Biochemist: A tryptophan sits in a strand at this site, with loops around it carrying prolines, glycines and arginines. The target is a GIY-YIG domain-containing protein from Caenispirillum, possibly a single domain of it, and the binder is a nanobody, numbered straight along its chain.

Target: MSSLSFLNYVLSGDRPANVPFVWRRSRSDFSWPTLGAIDPVREGLKGVPGVVVVWSQARHGRYIYVGQSRDLAAAVTMLRSDPAVDAYGARQLNVTWAPIGVAHRPGVVAYLRRVLDPAVDRCSLDDRWPVGSAVRPLSVPLPA

Starting nanobody: EVQLVESGGGLVQAGGSLRLSCVASGITISSRVLAWYRQPPGNERDWVATIYLSSTLYADSVKGRFTVSRDNAKNTLYLQMNSLEPEDTATYYCWDYLTNIWGQGTLVTVSS

Here is the predicted structure of the unmutated complex.
């Protein structure tokens, strides 16, 4: 994290001091959930704002999609039935997420899309939850 | 140790208002994903509202009638419930996403 990134992080007040940035695993078995099988309600995702990442277990772990939502439960549901994402087979895709406030979500998405180069550029999530106009990349740890 | 303690439940007539409180200890609520859930008698627990930083989201059944808020100085989460209906009768729980800790709940009964 650069000095400017650290100052922006500290001054924004958006990152909780006692909540680590961690890509989440299934609560039931601590695995990376499968997009086609996850129950987002049982994972407690209703109303949770954040970033979502989808990757294939095949093809050397190819990243498929990166997006954001104000409601990660709805996001997971939409992703598993999105034609572009499901072309890779939702049951063969892993999904993870991180809760992130609105101030940082666009920057995190911009950073991850650049670094991970996901195979799907846009899907139904981008229509429902478009990224805001001010998009400076904000580096975060990469998933898996 | 994380603890969440709900209060403010009771009996209220339809159309009335009630404000629930959830006092948290062991966490700082200003930086947490927190939610209200409710469990109607004989039914599963249903999501009501989530708050995280400046973001709030509500179940369609309560949108426009319920408002979630917090007082960071008191480390307390609130649920303001207006225009109550008999269908709002339930035990209301607050919940911390990160720890998956629930409060003990507070009963709200809405009579016609």
């Amino acid at each position: 994290m650069s000095s400017l990134s650290f100052l922006n992080y500290v001054l924004s007040g958006d990152r909780p001091a006692n909540v680590p940035f961690v890509w989440r695993r299934s609560r039931s078995d601590f695995s990376w959930p499968t997009l086609g099988a996850i129950d987002p309600v049982r994972e407690g995702l209703k109303g949770v704002p954040g970033v979502v990442v989808v990757w294939s277990q095949a093809r050397h772990g190819r990243y498929i999609y990166v997006g954001q939502s104000r409601d990660l439960a709805a996001a997971v549901t939409m992703l598993r039935s999105d034609p572009a994402v499901d072309a890779y087979g939702a049951r063969q895709l892993n999904v993870t997420w991180a809760p992130i406030g609105v101030a940082h979500r666009p920057g995190v998405v911009a950073y991850l899309r650049r670094v991970l180069d996901p195979a799907v550029d846009r899907c139904s999530l981008d229509d429902r939850w478009p990224v805001g106009s001010a998009v400076r990349p904000l580096s975060v740890p990469l998933p898996a | 140790e994380v603890q969440l303690v709900e209060s403010g439940g009771g009996l209220v007539q339809a159309g009335g208002s009630l404000r629930l409180s959830c006092v948290a200890s062991g966490i700082t609520i200003s930086s947490r994903v927190l939610a209200w859930y409710r469990q109607p008698p004989g039914n599963e627990r249903d999501w009501v509202a989530t708050i995280y930083l400046s973001s709030t989201l509500y179940a369609d059944s309560v949108k426009g009638r319920f408002t979630v808020s917090r007082d960071n100085a008191k480390n307390t989460l609130y649920l303001q419930m207006n225009s109550l209906e008999p269908e709002d009768t339930a035990t209301y729980y607050c919940w911390d996403y990160l720890t998956n800790i629930w409060g003990q709940g507070t009963l709200v009964t809405v009579s016609s």

How do they meet?

Structural biologist: Every structure and outcome here is computed, with no assay behind it. The binder's framework W47 and CDR2 T50 hydrogen-bond to the backbone of target K46. Binder V33, Y52 and Y97 gather around target P99, while L57 rests against target G47 and D71.

Biochemist: Could R32S/L53I cost the binder some of its grip?

Structural biologist: Yes, the predicted grip loosens sharply. Binder R32, in CDR1, has no lasting target contact, while L53, in CDR2, lies against target D14. The variant has no reliable placement, so I cannot describe new contacts or separate the lost charge from the altered branching.

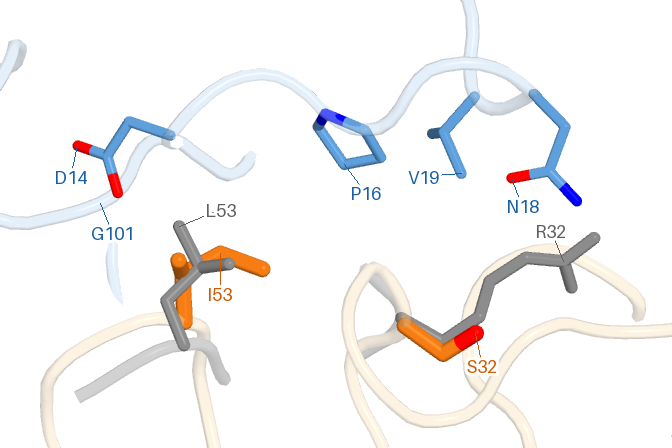
R32S/L53I overlaid on the earlier pose near target D14, P16 and V19, with old side chains gray, new ones orange and target residues blue. Here and below, any dashes link polar atoms that lie close in one sampled model; the text follows the consensus of the predictions, so the two can differ.

Biochemist: So if I introduce L53P alone, does binding go down?

Structural biologist: Yes, it drops steeply in the prediction. Proline replaces the leucine beside target D14, removes a backbone NH and restricts the chain. It may distort CDR2, though no dependable pose emerges to show that.

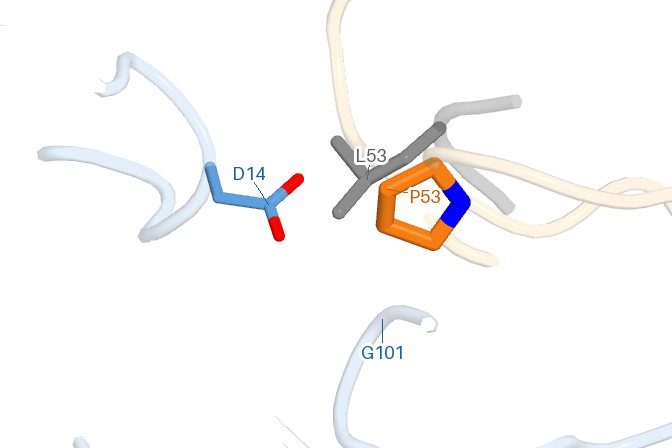
L53P overlaid on the earlier pose near target D14 and G101.

Biochemist: Would one expect R32F/Y97L to bind less well than the running best?

Structural biologist: Yes, much weaker binding is predicted. Binder Y97, in CDR3, packs against target R27 and P99 and hydrogen-bonds to target W97, while its backbone bonds to R27. Leucine lacks both ring and hydroxyl, but R32F could also contribute.

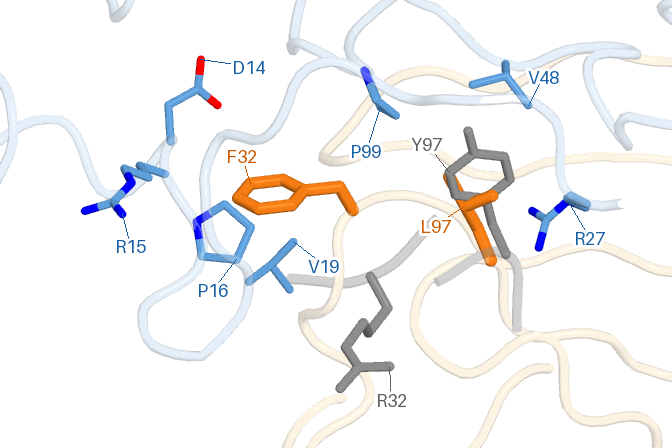
R32F/Y97L overlaid on the earlier pose near target P16, R27 and P99.

Biochemist: Could Y52I/Y97L weaken the hold?

Structural biologist: Yes, the modelled hold is far weaker. Binder Y52, in CDR2, lies across target P49, P99, I100 and G101. Aromatic faces suit proline rings, and this pair of mutations removes both aromatics flanking P99, which plausibly explains why the complex becomes uncertain.

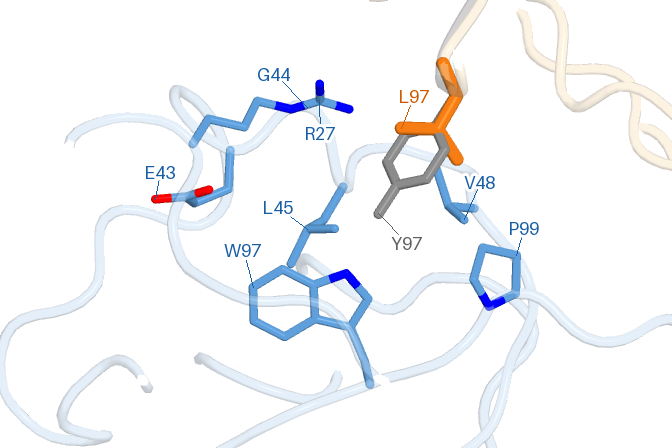
Y97L overlaid on the earlier pose near target R27, W97 and P99.

Biochemist: And with Y97G by itself, does binding fall?

Structural biologist: Yes, it is predicted to fall a long way. Glycine could still offer a backbone bond to target R27, but it has no side chain to cover P99 and makes CDR3 more flexible. The tyrosine seems to supply packing, loop shape or both.

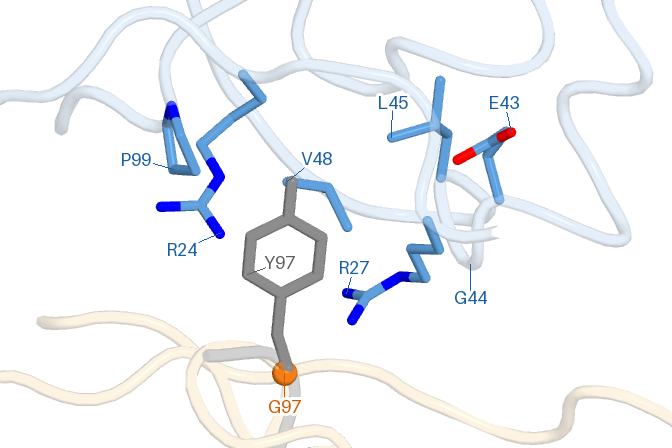
Y97G overlaid on the earlier pose near target R27, V48 and P99.

Biochemist: Is Y52R/L98Y expected to bind less well?

Structural biologist: Yes, far weaker binding is expected. Arginine brings a flexible, charged chain to the largely nonpolar patch under binder Y52. Tyrosine enlarges CDR3's L98, which only brushes target V19, R24 and R27. Either could be responsible.

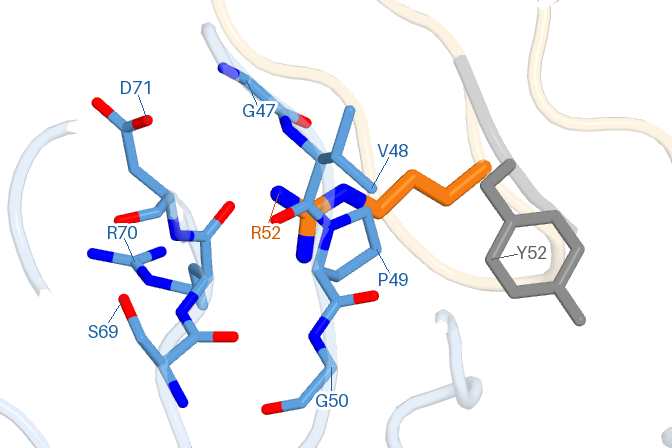
Y52R overlaid on the earlier pose near target P49, R70 and D71.

Biochemist: Could S31N/Y52F cost some grip?

Structural biologist: No, the predicted grip tightens, and this becomes the running best. Binder F52 keeps the tyrosine's contacts with target P49, P99, I100 and G101, so that packing needs no hydroxyl. In CDR1, S31 rests on target P16, whereas N31 just grazes A17, N18 and V19. These contacts don't explain the gain, and neither mutation can take sole credit.

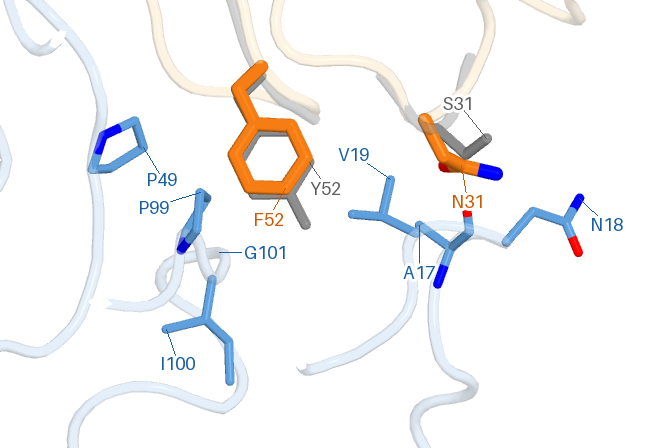
S31N/Y52F near target A17, N18, V19, P49 and P99.

Biochemist: If I add T50S/S55V to that, does binding go down?

Structural biologist: Yes, computed binding drops heavily. Binder T50 bonds to the backbone of target K46 and sits against G47; serine keeps the hydroxyl but loses the methyl. Valine adds branched bulk at CDR2's S55, which skims target P49. With no trustworthy pose, the cause stays open.

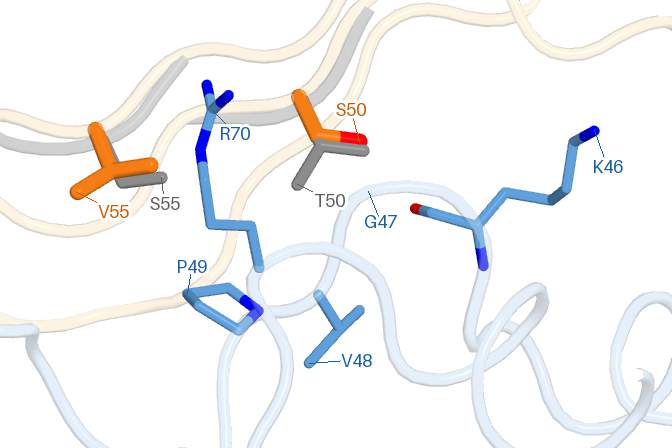
T50S/S55V overlaid on the earlier pose near target K46, G47 and P49.

Biochemist: Would one expect S55M alone to trail the running best?

Structural biologist: Yes, much poorer binding is expected. The serine's faint contact with target P49 hardly accounts for that. Perhaps a small polar residue supports the CDR2 turn, or methionine finds too little room.

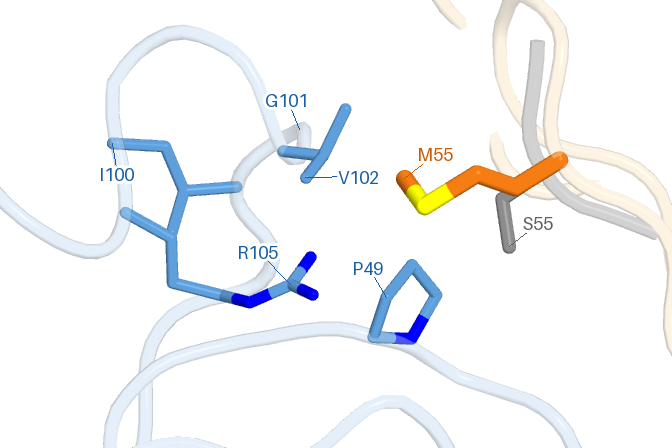
S55M overlaid on the earlier pose near target P49, I100 and G101.

Biochemist: Could R32L/T50I loosen the grip?

Structural biologist: Yes, the predicted grip loosens greatly. Isoleucine keeps the branching of binder T50 but has no hydroxyl to offer the backbone of target K46. Leucine also removes the charge of binder R32, now in glancing contact with target V19, so a lost hydrogen bond is only one candidate.

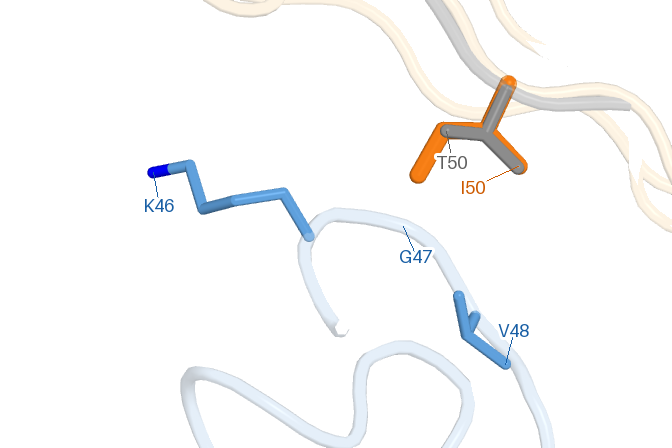
T50I overlaid on the earlier pose near target K46, G47 and V48.

Biochemist: So if I introduce F52V/L53F, does binding drop?

Structural biologist: Yes, drastically in the prediction. Valine is probably too short to span target P49 through to G101 as binder F52 does. A ring added at position 53, where leucine now merely brushes target G101, evidently fails to compensate and may do harm itself.

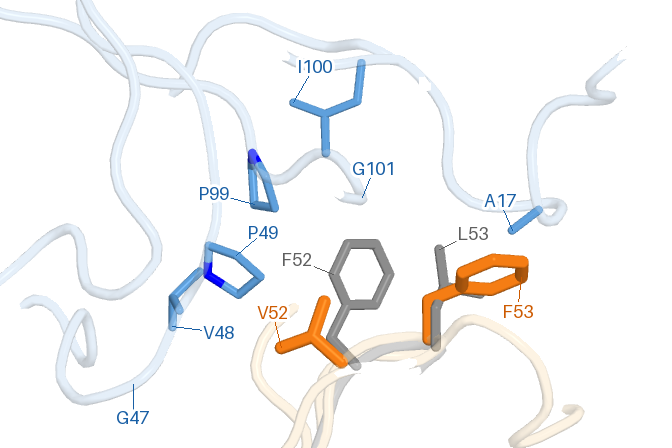
F52V/L53F overlaid on the earlier pose near target P49, P99 and G101.

Biochemist: Is L53F/S55G predicted to bind less well than the running best?

Structural biologist: Yes, much weaker binding is predicted, even with binder F52 intact. The original residues make only light contact, L53 with target G101 and S55 with P49. Extra bulk at one position or extra flexibility at the other may unsettle CDR2.

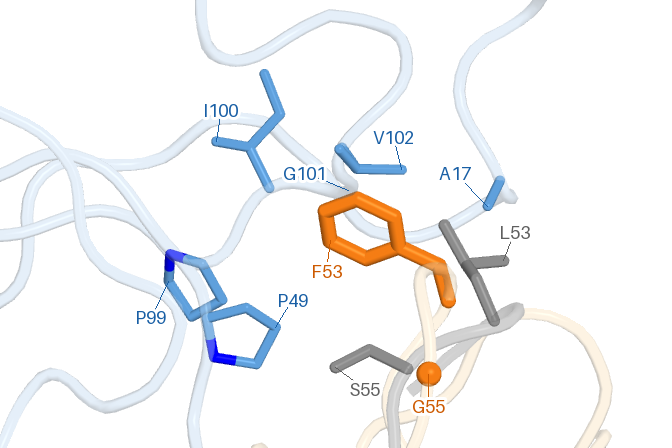
L53F/S55G overlaid on the earlier pose near target P49, G101 and V102.

Biochemist: Could L98D cost the binder some grip?

Structural biologist: No, the modelled grip tightens, and L98D joins the running best. Leucine only skirts target R24 and R27, whereas aspartate forms a salt bridge with R24. Binder Y97 now packs against R24 too. This is a lone mutation, and the likely reason for the gain is that a carboxylate suits an arginine-rich corner better than a hydrocarbon does.

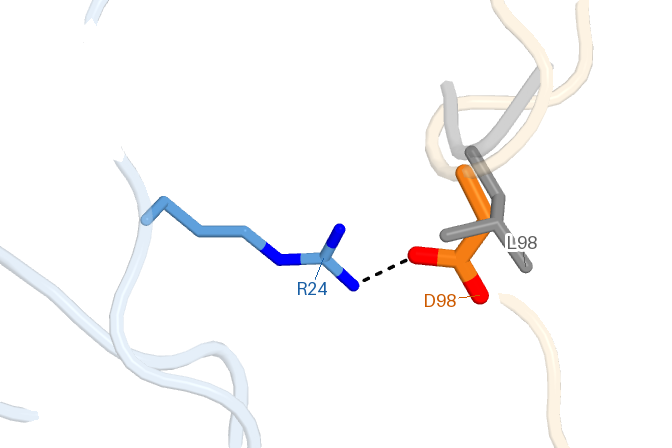
L98D beside target R24.

Biochemist: If I then introduce T50S/S55R, does binding go down?

Structural biologist: Yes, predicted binding plunges. Serine again removes the methyl at binder position 50, beside target G47, and arginine puts a long cation where S55 grazes target P49. Since S55M is damaging alone, position 55 could explain this without any harm from T50S.

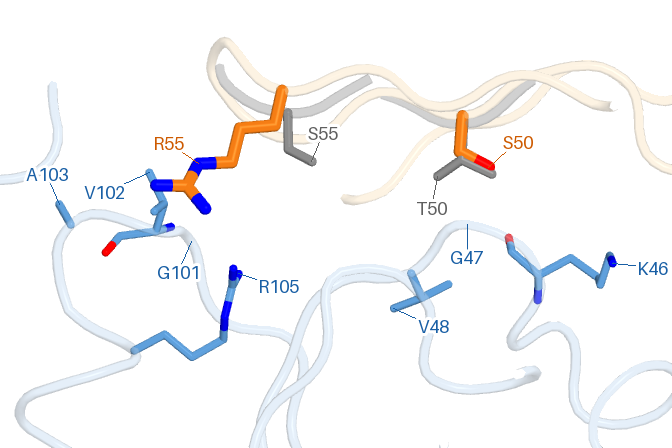
T50S/S55R overlaid on the earlier pose near target K46, G47 and R105.

Biochemist: Is T50R/Y97D expected to bind less well than the running best?

Structural biologist: Yes, far weaker binding is expected. Binder Y97 by now packs against target L45 and P99 as well as R24 and R27, and aspartate cannot replace that broad surface, however attractive the arginines look. R50 may also crowd the close approach to target K46 and G47. The prediction offers no settled pose to decide between them.

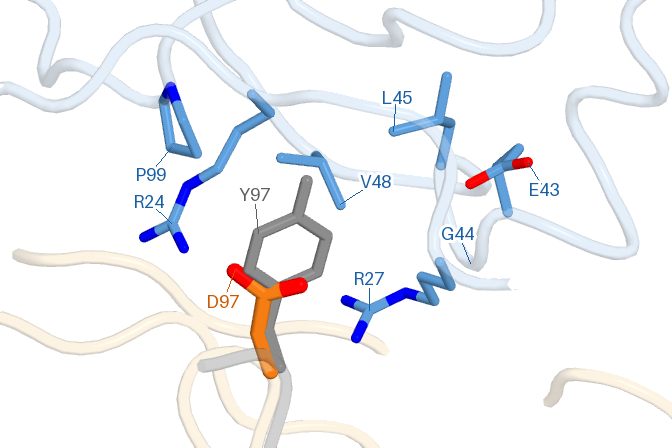
T50R/Y97D overlaid on the earlier pose near target R24, R27, L45 and P99.

Biochemist: Could F52Y/Y97F weaken the hold?

Structural biologist: No, the predicted hold strengthens, making this the running best. Binder F97 gives up the hydrogen bond to target W97 and the packing against R27, but keeps its backbone bond to R27 and its contacts with R24, L45 and P99. It gains target V48, as does binder T50. The restored Y52 covers the same P49, P99, I100 and G101 patch, without F52's contact with V19. A ring settling better among nonpolar residues is a reasonable inference, though neither mutation is isolated.

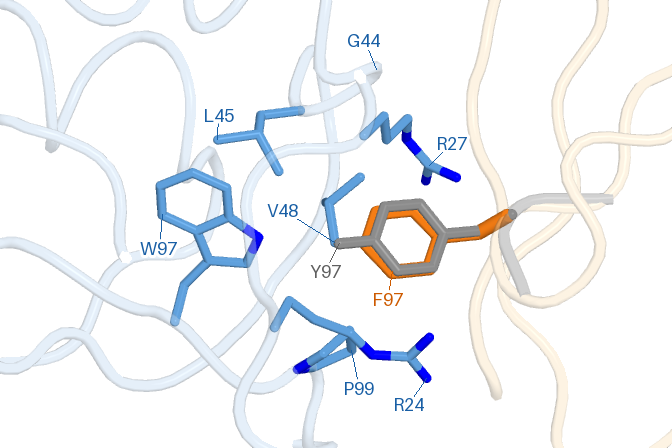
Y97F near target R24, R27, L45, V48, W97 and P99.

Biochemist: So if I introduce Y52F/L53F, does binding decline?

Structural biologist: Yes, steeply in the prediction. Phenylalanine at binder position 52 covers the target prolines well in earlier designs, so suspicion falls on L53F, next to target G101. Every variant carrying it fares badly, although it never appears alone.

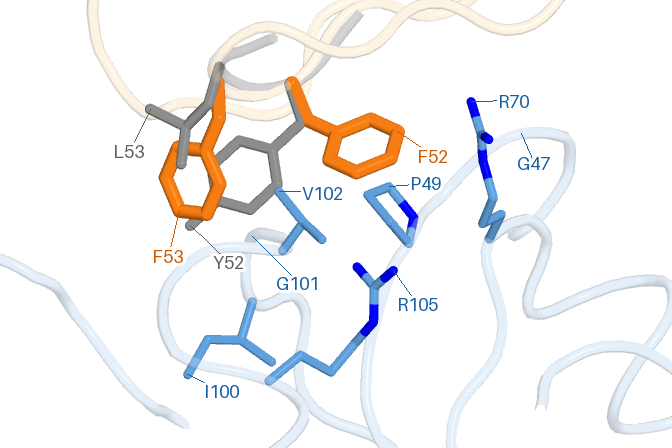
Y52F/L53F overlaid on the earlier pose near target P49, I100 and G101.

Biochemist: Would one expect Y52K/N100R to bind less well?

Structural biologist: Yes, much weaker binding is predicted. Lysine replaces the binder's ring over target P49 and P99 with a charged chain. In CDR3, N100 lightly touches target R27, so an arginine there could be repelled. Without a credible pose, both remain possibilities.

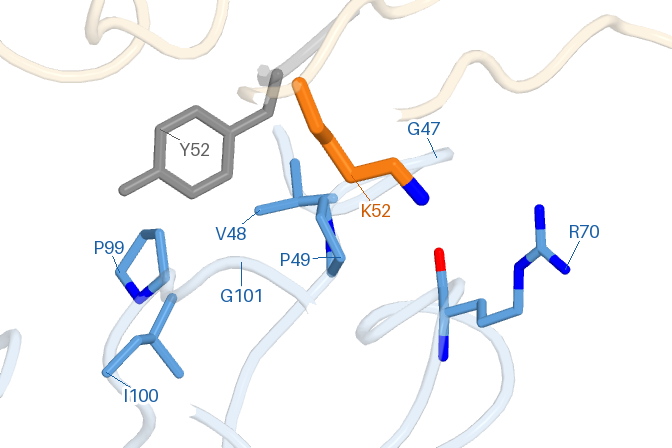
Y52K overlaid on the earlier pose near target P49, R70 and P99.

Biochemist: Which design comes out best overall?

Structural biologist: The one carrying S31N/Y97F/L98D, with position 52 back at tyrosine. It is predicted to bind far better than the start, through a confidently modelled interface.

Final nanobody: EVQLVESGGGLVQAGGSLRLSCVASGITISNRVLAWYRQPPGNERDWVATIYLSSTLYADSVKGRFTVSRDNAKNTLYLQMNSLEPEDTATYYCWDFDTNIWGQGTLVTVSS

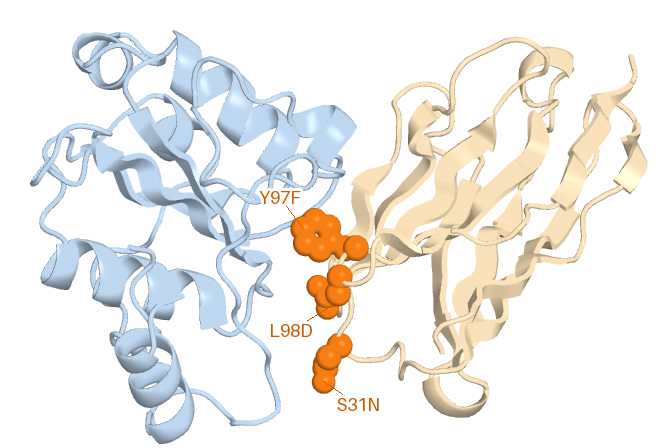
The whole final complex, with the target pale blue, the binder pale orange and side chains that differ from the start as orange spheres.

Biochemist: What does this target want from a binder?

Structural biologist: The predictions favor two aromatic rings around target P99: tyrosine or phenylalanine at binder position 52, reaching P49, I100 and G101, and another at 97, where phenylalanine meets R24, L45 and V48. They favor aspartate at binder position 98 to pair with target R24. Binder W47 and T50 bond to the backbone of target K46, and V33, L57 and W95 complete the packing, though of these only T50 is ever varied.

They disfavor variants that trade either ring for an aliphatic, tiny or charged residue, as well as proline at binder position 53 and methionine at 55. More generally, keeping binder R32, T50, L53 and S55 looks safest, even where contact is light, although most of that evidence comes from paired mutations.